Biochemist: A tryptophan heading a histidine-rich loop marks the site on our target, a quercetin dioxygenase-like cupin family protein from Deinococcus.

The target sequence is: MKAVVRNWKDVPAEEPAPGVTRKYVHGEQAMVAQFELGGGSVVLWHEHPHEQISVIVSGRLRFEFGSPDAPDIMEAAAGDTVVIPGGLPHRVTVLEGARVLDVFAPPREDWTLARVEATDAG

The starting minibinder, of 93 residues, is: GEEKITIEFKSIKDGKLVIPKLTLVNPDDKNAFIEVITDIYEKDENGNYILKRREPYKGYIVPEDREKFQPLIEAFKKKDKEKVIKYFLLQIF

Predicted structure:
Amino acid sequence: MKAVVRNWKDVPAEEPAPGVTRKYVHGEQAMVAQFELGGGSVVLWHEHPHEQISVIVSGRLRFEFGSPDAPDIMEAAAGDTVVIPGGLPHRVTVLEGARVLDVFAPPREDWTLARVEATDAG
Amino acid sequence: GEEKITIEFKSIKDGKLVIPKLTLVNPDDKNAFIEVITDIYEKDENGNYILKRREPYKGYIVPEDREKFQPLIEAFKKKDKEKVIKYFLLQIF
């Protein structure tokens, strides 16, 4: 793999949900995603094996961790960094519209499914 | 017993074969969830695909969020592959 320079303006945008814009770049071992999240957006309860580090650039978010029945709840705002171990269930509520940089290790191969052709069924 | 609806997808790109298998489990239960097992294969020097990584993912359909999952649940029940992948991507972060 050769070194490359990317600017977010040149990265294709995805809209995984209304009010949510996602762009990402990755190497072999790590991925960085930039999210633009509208106030009131919710990232529903989920877990993935990838370690995640969320850097809050702007806005305000509520994170819930662990168990939906008895979550650990934390708020994060500009300047905060949130470390989410691989396999930890979490849910995120956007309290004020936010820009977030998410780092994943290893890269999220499941996101590349957005580019999967629907004609390839088993 | 446990009710499961499974849909498999396949992608071949840049020497990688990616097989995501999406399963909706117990769609009418308060403990419903979506499990995705993504197998990633890479081509070796002989042209054979070798499994390099398996990525599990689990999305919880808790009662308070169920309405937001309804389009995806209905797509699974209809086995509408295009809508399943479309709406699944709306839920995956």

What kind of evidence do we have?

Structural biologist: All structures and binding outcomes here are computed predictions, not measurements. Each trial mutates the best binder so far, the incumbent, and is judged against it.

Biochemist: What does Gln91→Asn do in the binder's second helix?

Structural biologist: It is predicted to be tolerated, leaving the incumbent in place. Glutamine only grazes target Leu44, whereas asparagine rests against it, to no evident benefit.

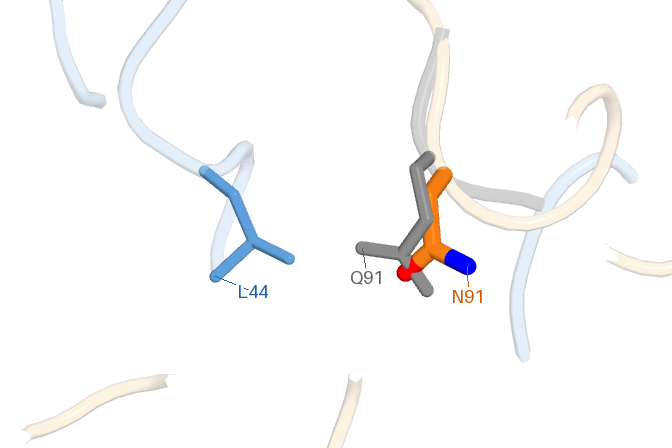
Gln91→Asn beside target Leu44, with the old side chain gray, the new one orange and target residues blue. The close-ups each come from a single predicted structure, whose polar contacts are dashed; a bond that most other predictions lack is treated as absent in the text.

Biochemist: And Lys68→Arg, in the first helix?

Structural biologist: That too is predicted to be tolerated, and is not kept. Lysine lies against target Leu44, near the similarly charged Arg91. Arginine retains the Leu44 contact and hydrogen-bonds to the backbone of target Val42.

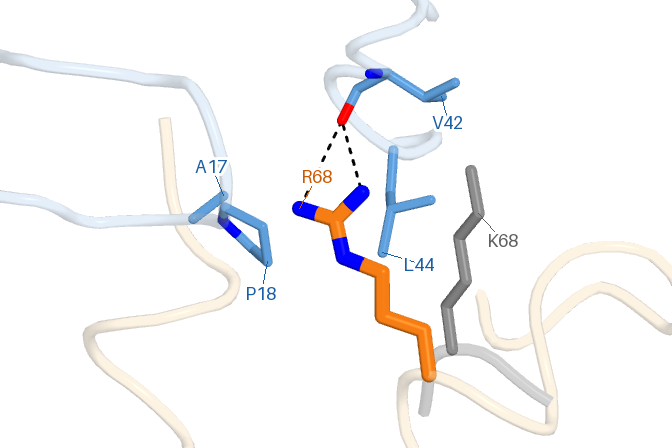
Lys68→Arg with target Ala17, Pro18, Val42 and Leu44.

Biochemist: How about Tyr60→Asn, in the fourth strand?

Structural biologist: The mutation is predicted to be damaging, so tyrosine stays. Both residues pair backbones with target Trp45, but asparagine loses the packing against target Trp45, His46, Glu47 and Pro89, plus a hydrogen bond to Glu47. It is probably too small and polar to cover this patch.

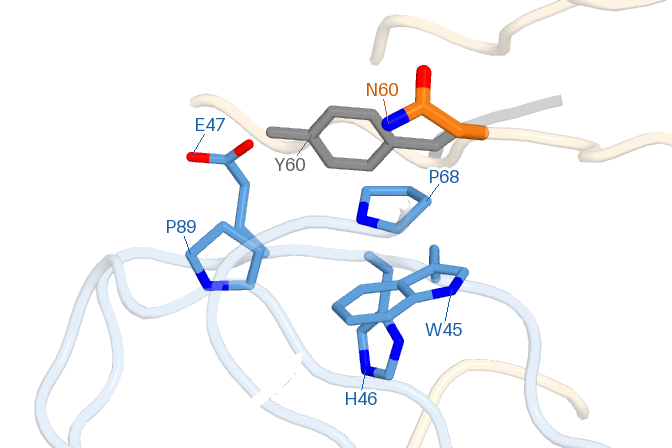
Tyr60→Asn with target Trp45, His46, Glu47 and Pro89.

Biochemist: What about Tyr57→Ser, on the same strand?

Structural biologist: This is predicted to be advantageous and becomes the incumbent. Tyrosine leans on target His46, while serine meets His48. Binder Arg53 gains contact with target Pro106, and binder Glu55 shifts its packing from target Glu109 to Pro49 and His50. A smaller side chain may let the strand settle better along the loop.

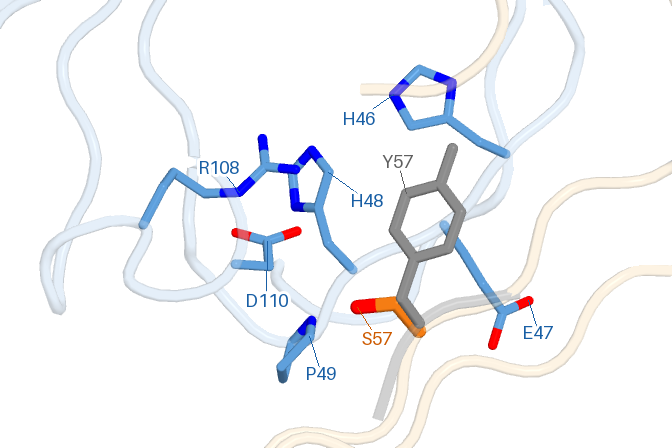
Tyr57→Ser with target His46, Glu47, His48 and Pro49.

Biochemist: How does Leu90→Gln fare in the second helix?

Structural biologist: It is predicted to be tolerated, without displacing leucine. Contact with target Ala17 survives, while the packing and backbone hydrogen bond with target Pro16 disappear at little apparent cost.

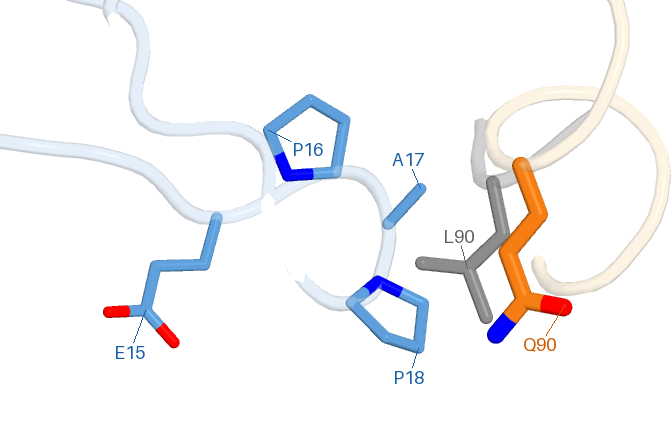
Leu90→Gln near target Pro16, Ala17 and Pro18.

Biochemist: Suppose Leu90→Phe and Gln91→Leu come together?

Structural biologist: The pair is predicted to be neutral, so neither is retained. Phenylalanine keeps the backbone bond to target Pro16, with packing moving from Pro16 and Ala17 to Ala17 and Pro18. Binder Leu91 touches target Leu44, as the incumbent's glutamine does.

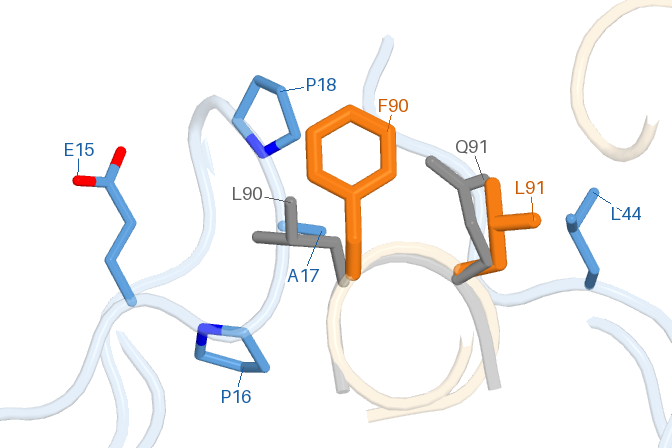
Leu90→Phe and Gln91→Leu with target Pro16, Ala17, Pro18 and Leu44.

Biochemist: And Thr6→Met, in the first strand?

Structural biologist: Methionine is predicted to be tolerated, and the incumbent stands. Neither residue makes lasting contact with the target.

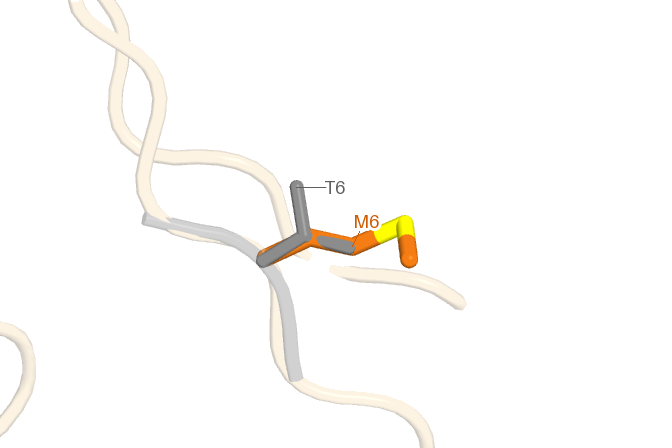
Thr6→Met, with no target residue near enough to draw.

Biochemist: Further along that strand, what does Ser11→Leu do?

Structural biologist: It is predicted to be tolerated but is not adopted. Serine touches target Val116, and leucine also reaches Leu113. However, binder Phe9 loses both those contacts, and binder Leu90 loses its backbone bond to target Pro16, so gains and losses may cancel.

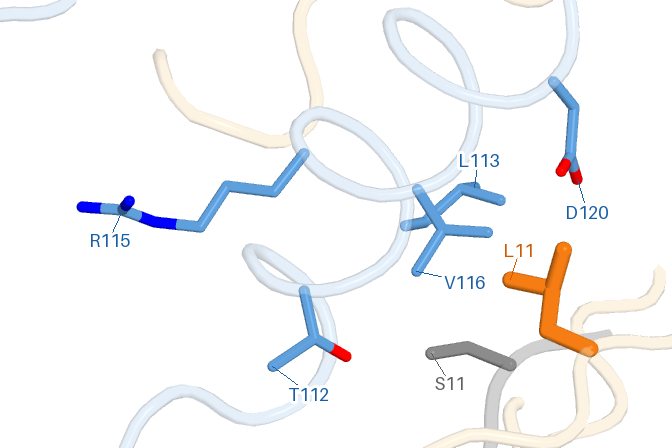
Ser11→Leu near target Leu113 and Val116.

Biochemist: What of Glu8→Phe, also in that strand?

Structural biologist: The predicted effect is neutral, so glutamate remains. Neither side chain steadily engages the target, although binder Phe9 slips off target Leu113.

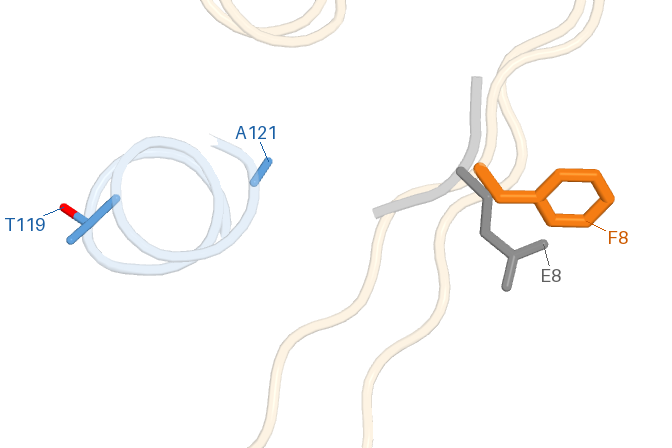
Glu8→Phe with target Thr119 and Ala121.

Biochemist: Back on the fourth strand, how does Glu55→Thr do?

Structural biologist: It is predicted to be tolerated, with no change of incumbent. Glutamate hydrogen-bonds to target His50 but sits near the negative Asp110. Threonine avoids that like-charge pairing and bonds to target Glu109 instead, while binder Lys16 loses its salt bridge to Glu109. It may be an even trade.

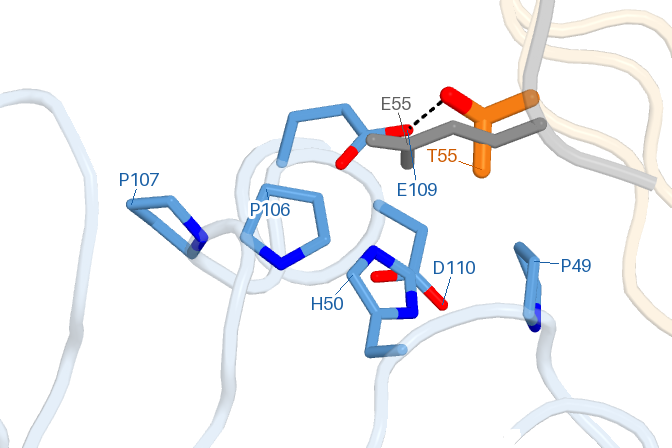
Glu55→Thr among target Pro49, His50, Glu109 and Asp110.

Biochemist: What happens with Phe88→Tyr and Leu90→Glu together in the second helix?

Structural biologist: The combination is predicted to be advantageous, and both carry forward. Tyrosine lacks phenylalanine's steady contact with target Leu113. Glutamate gives up target Pro16, backbone bond included, and lies against Ala17 and Pro18. Binder Ile92 and Phe93 gain contacts with target His46 and Leu37, respectively. This trial alone cannot divide the credit.

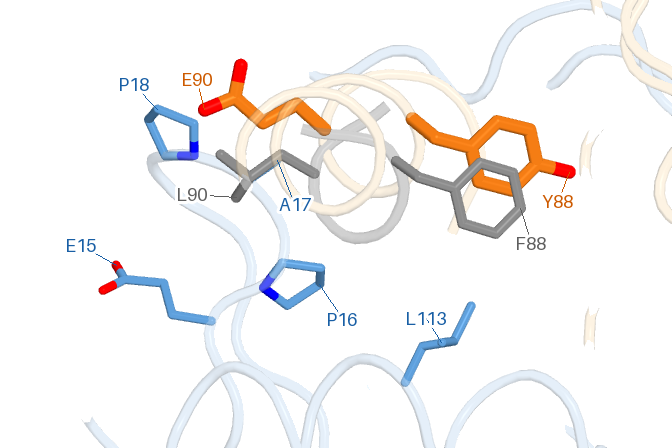
Phe88→Tyr and Leu90→Glu with target Pro16, Ala17, Pro18 and Leu113.

Biochemist: And Glu90→Leu, leaving binder Tyr88 in place?

Structural biologist: Reverting is predicted to be damaging, so glutamate is kept. Leucine recovers the backbone bond to target Pro16 but leaves Ala17 and Pro18, and binder Gln91 loses its backbone pairing with target Leu44. Glutamate therefore seems to matter, at least alongside Tyr88. Touching Ala17 and Pro18 cannot be the whole explanation, since phenylalanine does so in the earlier pair without gain.

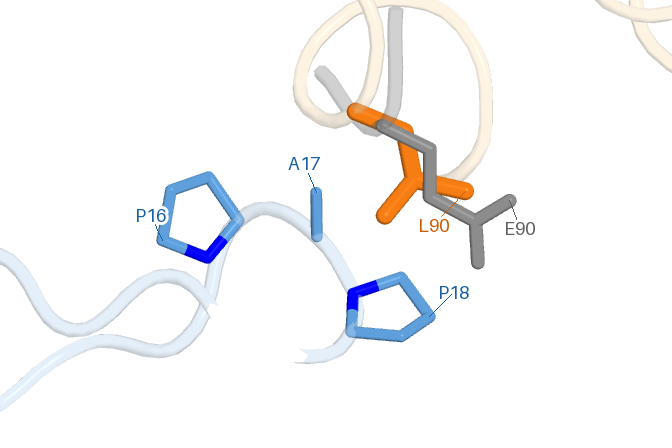
Glu90→Leu beside target Pro16, Ala17 and Pro18.

Biochemist: What does Tyr60→Ile do in the fourth strand?

Structural biologist: Isoleucine is predicted to be tolerated, though the incumbent keeps tyrosine. Contacts with target His46 and Glu47 go, but the backbone bond to Trp45 and packing against Trp45 and Pro89 persist. Set beside asparagine, this suggests that nonpolar cover matters more than the hydrogen bond to Glu47.

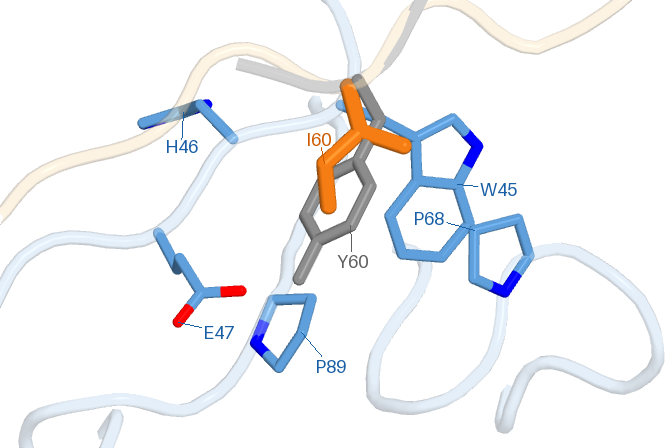
Tyr60→Ile with target Trp45, His46, Glu47 and Pro89.

Biochemist: How about Pro20→Ile, in the second strand?

Structural biologist: It is predicted to be advantageous, giving a new incumbent. Proline touches only target Leu113, while isoleucine also reaches Asp110 and Thr112. Binder Thr38 now meets target Asp110, and binder Glu55 and Lys81 hydrogen-bond to the backbones of target Glu109 and Ala121, respectively. Isoleucine suits strands better than proline and plausibly fills more space against this helical stretch of the target.

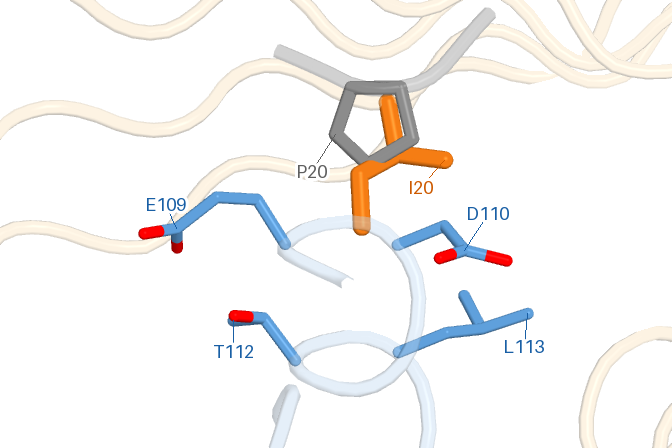
Pro20→Ile with target Glu109, Asp110, Thr112 and Leu113.

Biochemist: And Asp65→Trp, in the first helix?

Structural biologist: That is predicted to be severely damaging and is discarded. Aspartate touches target Leu44 and forms a salt bridge with target Arg91. Tryptophan contacts target Val42 and Leu44 but forfeits that bridge, although binder Glu64 forms one instead. Binder Val18 and Ile20 also lose target Thr112, and binder Thr38 loses target Asp110, so the added bulk may shift the whole binder.

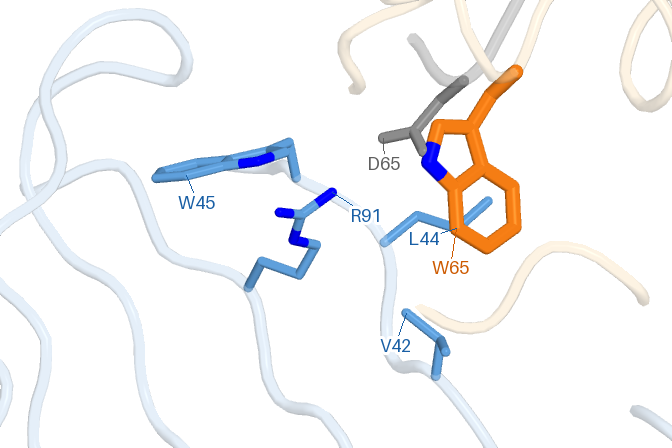
Asp65→Trp with target Val42, Leu44, Trp45 and Arg91.

Biochemist: What about Pro56→Ala, in the fourth strand?

Structural biologist: Alanine is predicted to be tolerated, and proline stays. Packing against target Pro49 fades to a light touch, and binder Lys58 no longer rests against target Glu47.

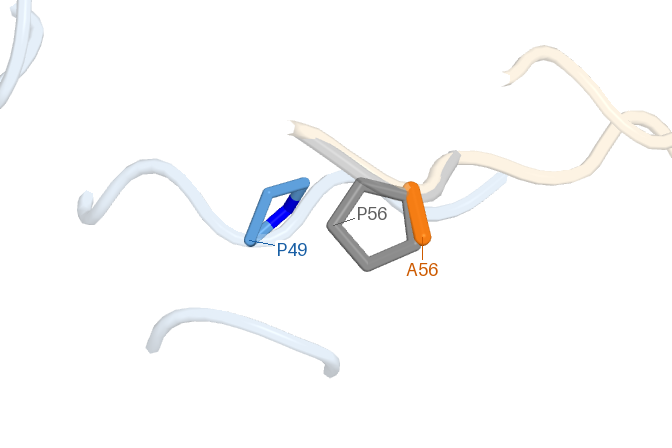
Pro56→Ala beside target Pro49.

Biochemist: Which design comes out best overall?

Structural biologist: The one carrying Pro20→Ile, Tyr57→Ser, Phe88→Tyr and Leu90→Glu. It is predicted to be far better than the start, with a confidently modelled interface.

Its sequence is: GEEKITIEFKSIKDGKLVIIKLTLVNPDDKNAFIEVITDIYEKDENGNYILKRREPSKGYIVPEDREKFQPLIEAFKKKDKEKVIKYYLEQIF

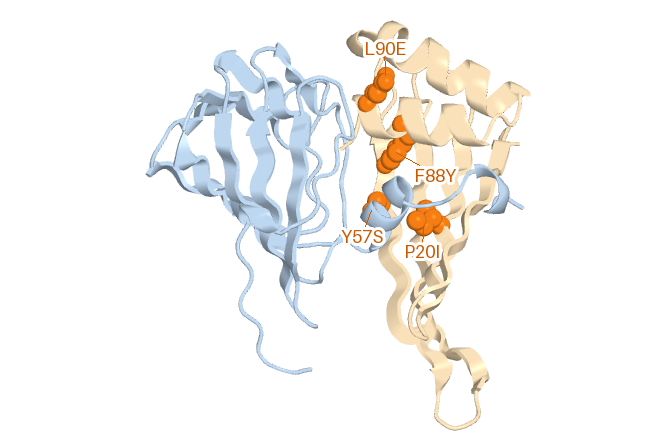
The final complex, with the target pale blue, the binder pale orange and side chains that differ from the start as orange spheres.

Biochemist: So what does this target want from a binder?

Structural biologist: The predictions favor a strand whose positions 58 and 60 pair backbones with target Glu47 and Trp45, with an aromatic or branched hydrophobe at 60 and a small serine at 57. They also favor isoleucine at binder position 20 against target Thr112 and Leu113, aspartate at 65 facing target Arg91, and glutamate at 90, with Tyr88 present, beside target Ala17 and Pro18.

In the model, binder Phe93 nestles among target Val20, Phe35, Leu37 and Val43, while binder Lys16 and Arg53 form salt bridges with target Glu109, though no trial tests those binder positions. The mutations tried at binder positions 6, 8, 11, 55, 56, 68 and 91 make little predicted difference. The predictions argue against a small polar residue at 60, a bulky aromatic at 65, and a return to leucine at 90 alongside Tyr88.